Mutating a nanobody against a halobacterial DUF952 protein

The target was a DUF952 domain-containing protein from Halobacteria: MAYIAHILAPADWETFEQTEEYRPASLDEQGFVHCSKLGQIVVVADVAHAHRDEWVLLLLDESRLEAPVRYETNEDGGSSFPHVYGPLTLDAVVDSFDFERDQTGFRLPEGLLNYESVR

The starting nanobody was: QVQLVESGGGLVQVGGSLRLSCVVSGSIFDNALLGWYRQAPGKRREMVADIGLNVFPDYAGSVKGRFTISRDNAKKTSYLQMNNVKPEDTGVYYCRLIRRDSYWGQGTQVTVSS

In silico complex, binder last:
């Protein structure tokens, strides 16, 4: 069982919960949803999510996603990142966490540490 | 300002074990993704393992079950325990620290002999 993560704005999570489907701009623009391996969450947040202090972190079960997941790298020999080639669906969401940045940076939610990735 | 120094490479027999170390100097070790990569002659550098916050290791399929990545945050050190080594494990092993920027060590040679 492989867990992957996605970071989104709280308002987008509210919409996702109501519609049961999530189609971020990257899906239209690049063809996939950006996700991360669990060890990559803080690095991704520091690079791409530092412009706001309040986010939601979704924990996803890769096996429940209907869309293909490809592990792709931005550079030769670099770390790969999971890209989901289709919308996220609510039944793939295992857990959600408040994910906040303070003066010392982003910290992993305490409850996330209870999960193990078998990748 | 950030320096990564690998050690522990050398000659090892097929089926043997070797432990690589990477000491990180500088202020950015915490919350960083730590990795080990390798490059065999004539091949591209490839990821072997990485680990965030000691809890979430990830491995290349070719080494899973044989290699273990770990970190000691007090010593600012990353480790790669290589067990049951194979000839295809031969190459230069680089440690990598990833935060906003990526930092590489200079590499340590591992040679697996029969």
């Amino acid at each position: 069982m492989a867990y992957i993560a996605h970071i989104l704005a709280p308002a987008d999570w509210e919409t996702f919960e109501q519609t049961e489907e999530y189609r971020p701009a990257s899906l239209d623009e690049q063809g996939f949803v950006h996700c991360s391996k669990l060890g990559q969450i803080v690095v991704v947040a520091d690079v791409a999510h530092a412009h706001r202090d309040e986010w939601v972190l979704l924990l996803l079960d890769e096996s429940r996603l209907e869309a293909p997941v490809r592990y792709e790298t931005n550079e030769d020999g670099g770390s790969s990142f999971p890209h989901v080639y289709g919308p996220l669906t609510l039944d793939a969401v295992v857990d959600s966490f408040d994910f906040e940045r303070d003066q010392t940076g982003f910290r992993l939610p305490e409850g996330l540490l209870n999960y193990e990735s078998v990748r | 300002q950030v320096q990564l120094v690998e050690s522990g490479g050398g000659l090892v027999q097929v089926g043997g074990s070797l432990r690589l170390s990477c000491v990180v100097s500088g202020s950015i070790f915490d919350n960083a993704l730590l990795g080990w990569y390798r490059q065999a002659p004539g091949k591209r550098r490839e990821m072997v393992a990485d680990i965030g916050l000691n809890v979430f290791p990830d491995y290349a399929g070719s080494v899973k079950g044989r290699f273990t990545i770990s970190r000691d945050n007090a010593k600012k050190t990353s480790y790669l325990q290589m067990n049951n080594v194979k000839p295809e494990d031969t190459g230069v092993y680089y440690c990598r620290l990833i935060r906003r920027d990526s930092y590489w060590g200079q590499g340590t040679q591992v040679t697996v002999s029969s």

All structures and effects on binding were computed rather than measured, and may not hold in an experiment.

The first variant, D50Y/L53Y/V55I in the nanobody's CDR2, had far lower predicted affinity than the start, which remained the incumbent. D50 had hydrogen-bonded to target S79, while L53 and V55 had rested against target L108 and L113, respectively. The variant could not be placed reliably; two added rings may have crowded the interface.

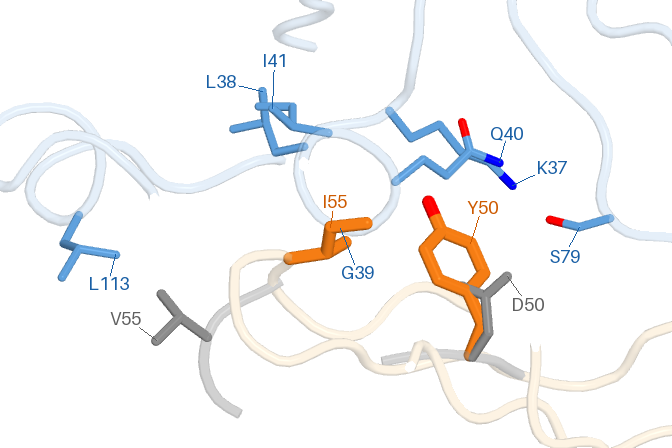
V55I and D50Y overlaid on the starting pose, with old side chains gray, new ones orange, and target residues including K37, S79 and L113 blue. Throughout, dashed lines are the polar contacts of just the one model drawn; only those that persist from model to model count as bonds in the text.

D50N/D58G was predicted to diminish binding greatly. It removed two CDR2 acids, one hydrogen-bonded to target S79 and the other salt-bridged to target K37, and no dependable pose emerged. Negative charge near that lysine probably mattered.

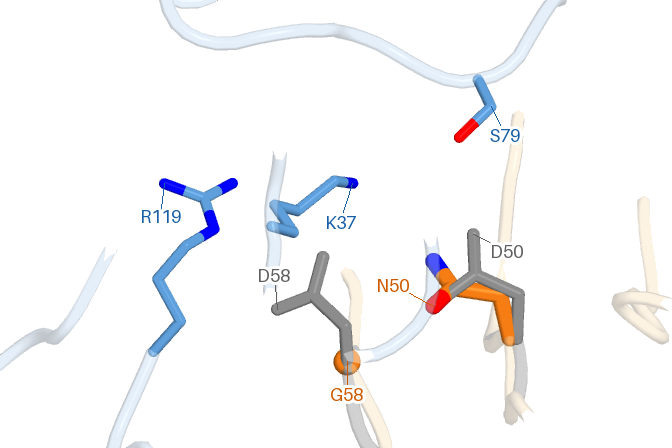
D50N and D58G overlaid on the starting pose, near target K37, S79 and R119.

With N54G/I98E, predicted affinity increased, and this variant became the incumbent. Position 54 in CDR2 made no consistent contact before or after. In CDR3, an isoleucine that grazed target V43 became a glutamate that hydrogen-bonded to target S79. Binder R96 also bonded to that serine, binder D50 left it for a salt bridge with target K37, and binder D58 packed against the same lysine. An acid may suit this polar patch better than a hydrocarbon, although neither mutation was tested alone.

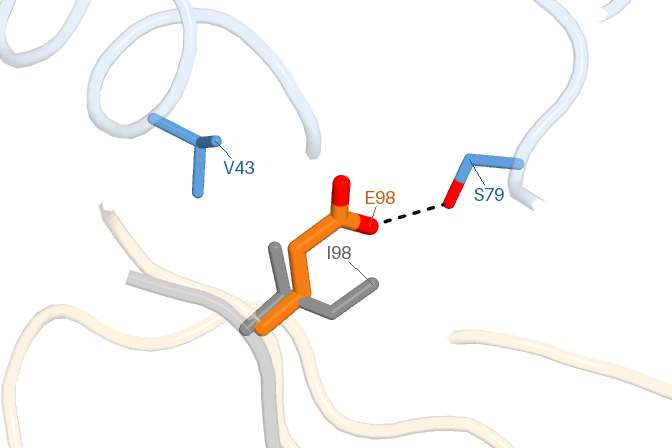
I98E beside target V43 and S79.

E98D left predicted affinity essentially unchanged, and E98 was kept. The shorter acid only brushed target V43 and S79, and the serine lost its hydrogen bonds from binder positions 98 and 96. Those bonds alone therefore seemed unlikely to explain the preceding gain.

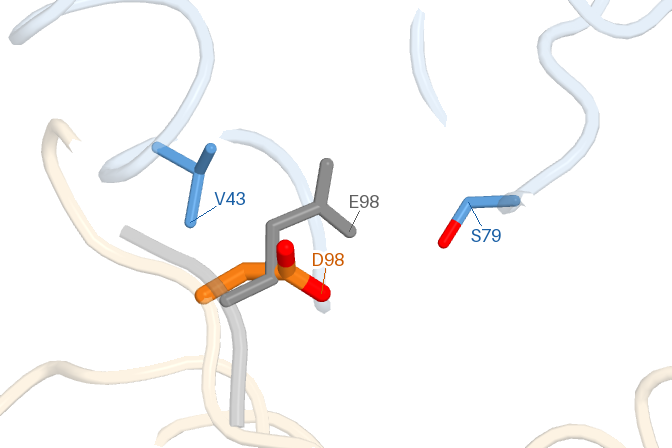
E98D beside target V43 and S79.

G52S/G54M made the modelled interface deteriorate sharply, leaving no trustworthy pose. In CDR2, G52 had only skimmed target G39, and G54 had no regular partner. Such sparse contacts explain little, though glycine may have provided clearance or a favorable loop shape.

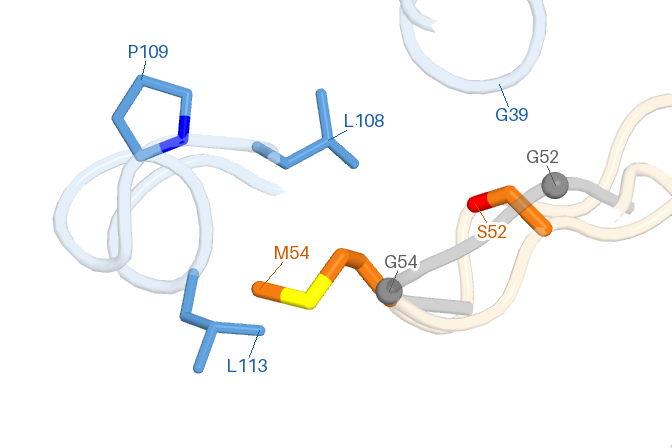
G54M and G52S with target G39, L108, P109 and L113.

G54N/E98I/R100P, two reversions plus a CDR3 proline, was inferior by the score. N54 still lacked a steady partner, and I98 could not keep glutamate's hydrogen bond to target S79. P100 packed against target V47, whereas R100 had bonded to the backbone of target D46. Undoing the earlier gain may have been enough, so the proline's own effect was unclear.

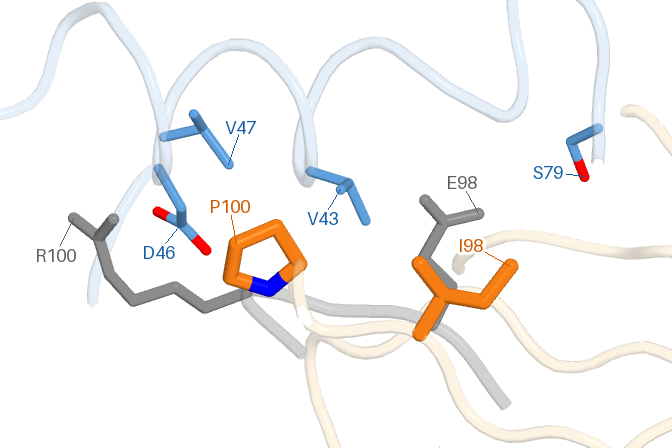
E98I and R100P with target V43, D46, V47 and S79.

For F56Y/D58N/R99T, predicted affinity was much lower, and the binding mode was uncertain. F56 had nestled against target L38, G39, L112 and L113, a greasy patch where a tyrosine hydroxyl could be costly to bury. D58 had formed salt bridges with target K37 and R119, and R99 with target D46; neutral replacements could not preserve those charge pairs.

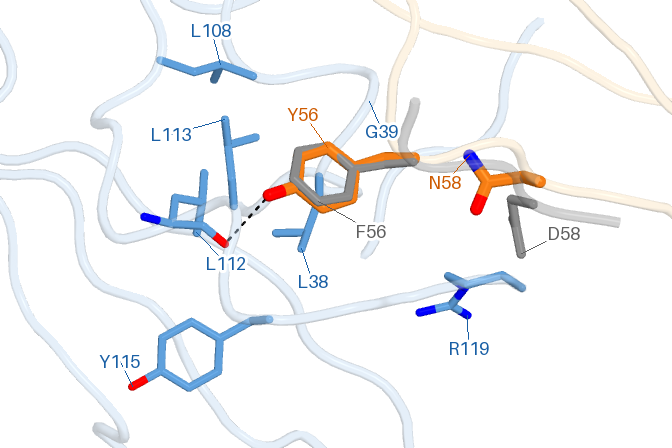
F56Y and D58N with target L38, L112, L113 and R119.

V55G was predicted to boost binding and was carried forward. This CDR2 valine had made only glancing contact with target E116, and the glycine made similarly faint contact with target G39. The gain belonged to this single mutation, but the contacts did not explain it.

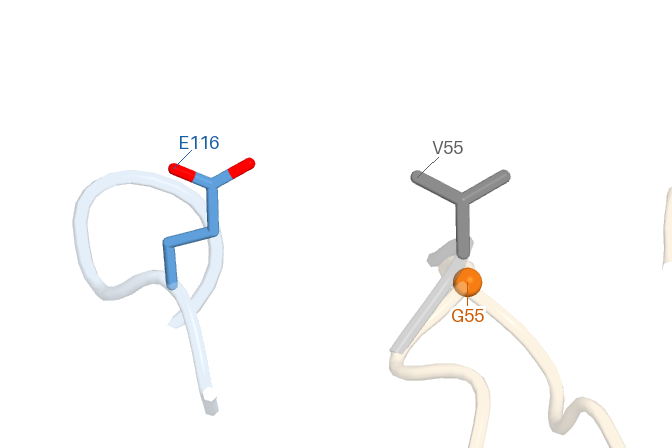
V55G near target E116.

N31Y/G52L/E98L decreased predicted affinity steeply and gave no convincing pose. N31 in CDR1 had lain against target V42, G52 had been near target G39, and E98 had engaged target V43 and S79. Extra bulk at the first two positions, or loss of the acid at the third, could have been responsible.

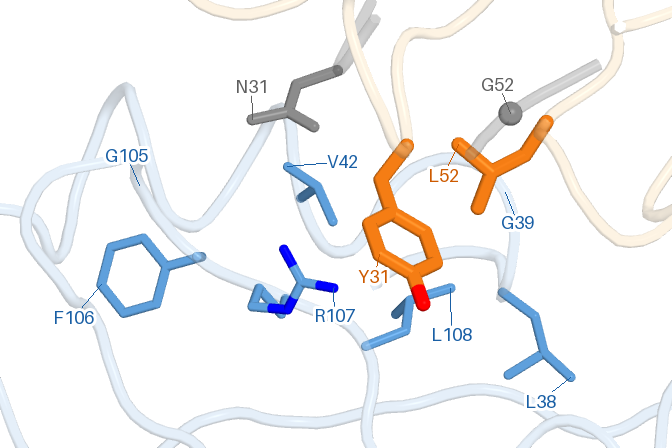
N31Y and G52L with target G39, V42, F106 and L108.

Y59S/R96I/E98Y proved far inferior by the score, with no reliable placement. Y59 had lightly touched target R119, and R96 the target's G77 to S79 loop. E98 had held the firmer contacts, with target V43 and S79. Replacing two charged CDR3 residues with more hydrophobic ones may have suited that polar loop poorly.

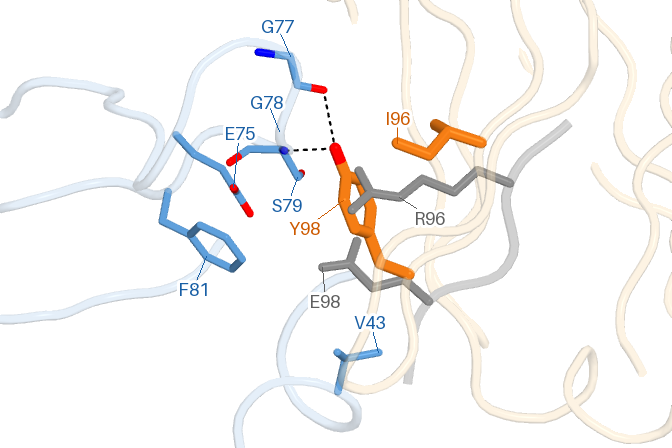
E98Y and R96I with target V43, E75, S79 and F81.

Under L33Y/D50I/R96K, the modelled interface deteriorated severely and its geometry became uncertain. L33 in CDR1 had sat loosely by target G39, Q40, V43 and S79, where a tyrosine might not fit. D50I removed the acid paired with target K37, while R96K kept the charge at a lightly contacting position.

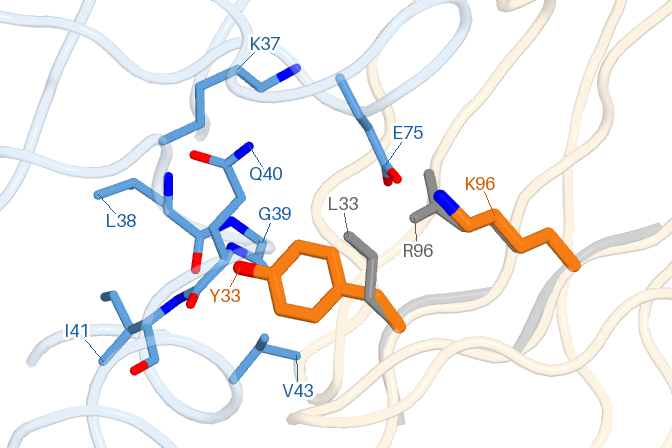
L33Y and R96K overlaid on the incumbent's pose, with target G39, Q40, V43 and E75.

G52Y/F56A was expected to diminish binding markedly, and no clear pose was found. The pair put a large ring next to target G39 while removing the ring that had covered target L38, L112 and L113. An aromatic elsewhere in CDR2 apparently could not substitute for F56.

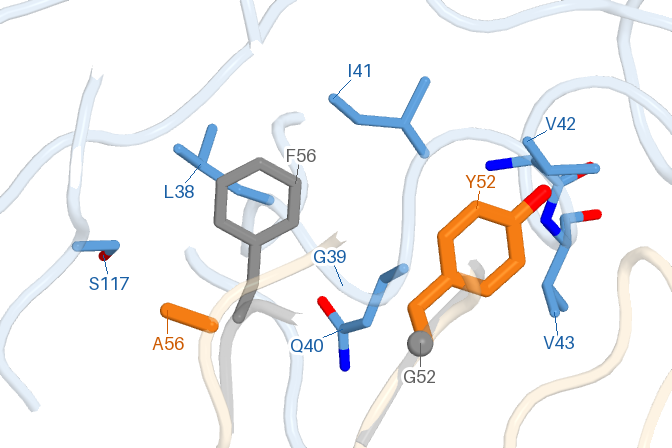
F56A and G52Y overlaid on the incumbent's pose, with target L38, G39, V42 and S117.

L33I/G52Y/R100N had far lower predicted affinity. Light contacts gave way to packing, I33 against target V43 and Y52 against target G39, V42 and L108, while N100 touched target D46 without arginine's hydrogen bond. However, the nanobody shifted. Despite some further new contacts, binder D50 lost its bridge to target K37, binder L53 left target L108, and binder F56 left target L112. The added packing seemingly came at the expense of a better overall fit.

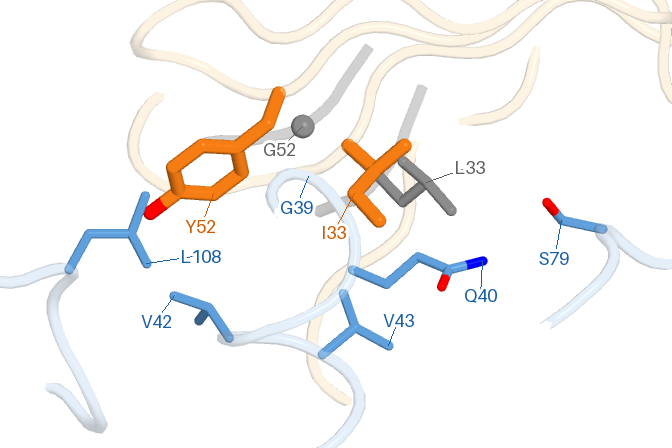
L33I and G52Y with target G39, V42, V43 and L108.

After N31Y/D50G/F56W, predicted affinity decreased greatly, and the complex could not be modelled with confidence. The mutations enlarged the residue on target V42, deleted the acid facing target K37, and put a larger ring where F56 had met the target's leucines. Lost charge pairing and crowding were both plausible causes.

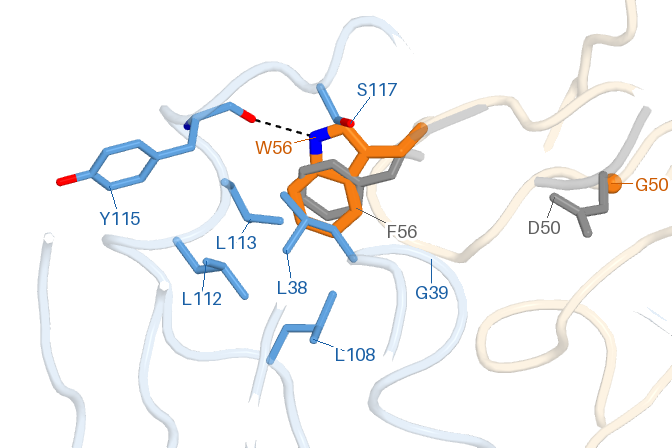
F56W and D50G with target L38, L108, L112 and L113.

G55T/P57R/R99N gave lower predicted affinity. The two CDR2 positions went from faint contacts to none that persisted. In CDR3, N99 merely grazed target V43 and V47 instead of bridging to target D46, and binder E98 lost its packing on target V43. The missing salt bridge was the likeliest cost.

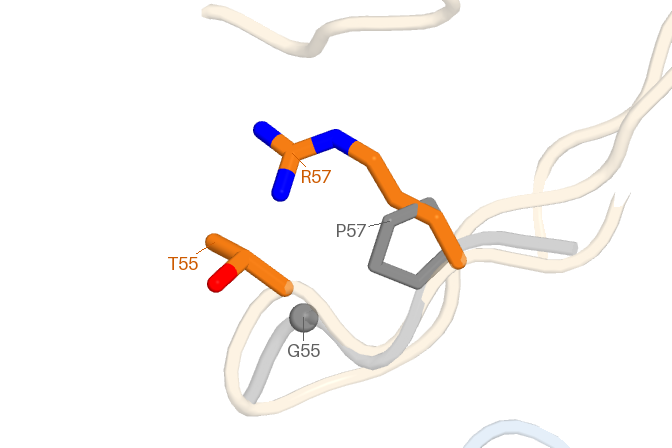
P57R and G55T, with no target residue close enough to be drawn.

With L53V/S102F, the modelled interface improved, and both mutations joined the incumbent. In CDR2, V53 retained leucine's contact with target L108 and added target V42. In CDR3, F102 lay against target E75, whereas serine had had no stable partner; a ring can pack along a glutamate's nonpolar stem. Either addition could have supplied the gain.

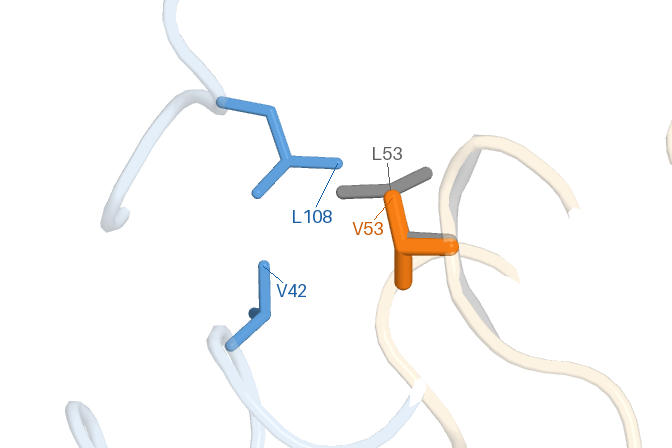
L53V beside target V42 and L108.

R100K made no appreciable difference to predicted affinity, so arginine stayed. Lysine packed against target D46 instead of hydrogen-bonding to its backbone. A positive charge near that acid may have counted for more than the particular bond.

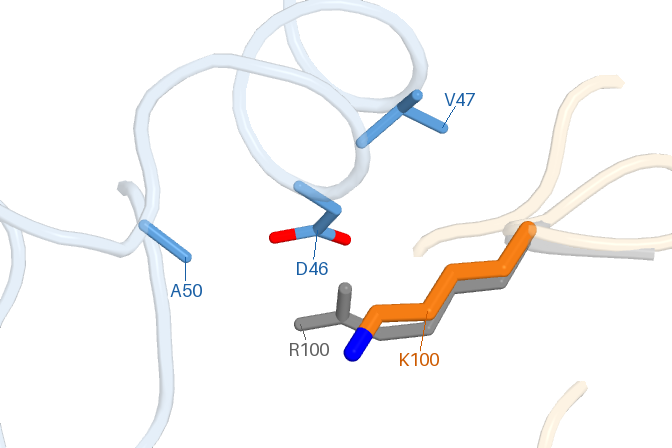
R100K with target D46, V47 and A50.

G55Y/P57R/R96N was superior by the score and became the incumbent. Y55 only brushed target S117, much as glycine had brushed target G39. R57 kept proline's packing on target V118 and its backbone bond with target R119, and added a backbone bond with target S117, plausibly through the amide hydrogen that proline lacks. N96 gave up arginine's bond to target S79 and grazed target G77. Meanwhile, binder E98 bonded to the backbone of target S79, binder F56 reached target L108, and binder F102 reached target G77, although packing on target G39 and V43 lessened. No single mutation could be credited, and P57R had also appeared in a losing combination.

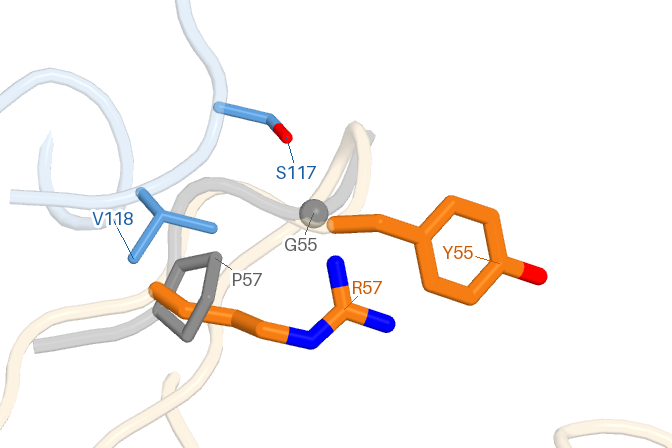
P57R and G55Y beside target S117 and V118.

That variant was the best overall, carrying L53V/N54G/V55Y/P57R/R96N/I98E/S102F, with a confidently modelled interface and far higher predicted affinity than the start. Its sequence was: QVQLVESGGGLVQVGGSLRLSCVVSGSIFDNALLGWYRQAPGKRREMVADIGVGYFRDYAGSVKGRFTISRDNAKKTSYLQMNNVKPEDTGVYYCNLERRDFYWGQGTQVTVSS

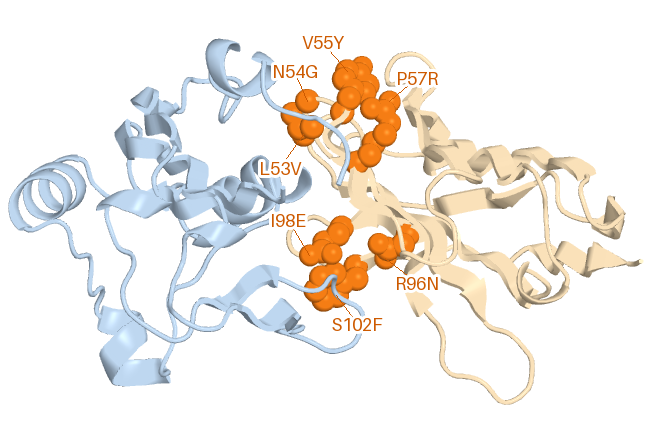
The whole final complex, with the target pale blue, the binder pale orange, and side chains that differ from the start as orange spheres.

Overall, the predictions favored a binder that combined hydrophobic packing with matched charges. Phenylalanine at binder position 56 covered target L38, L108, L112 and L113, supported by valine at 53 on target V42 and L108. Acids at binder positions 50 and 58 paired with target K37, the latter also with target R119, and arginine at 99 paired with target D46. Around these, the preferred design had a backbone at 57 able to bond with the target's tail, an acid at 98 near target S79, and a ring at 102 against the target's E75 to G78 loop. Binder position 98 accepted either acid, 100 took arginine or lysine, and 55 accommodated glycine or tyrosine. The predictions disfavored variants that enlarged binder G52, replaced F56, or removed the charges at 50, 58, 98 or 99, although each of those warnings came from mutations made in combination.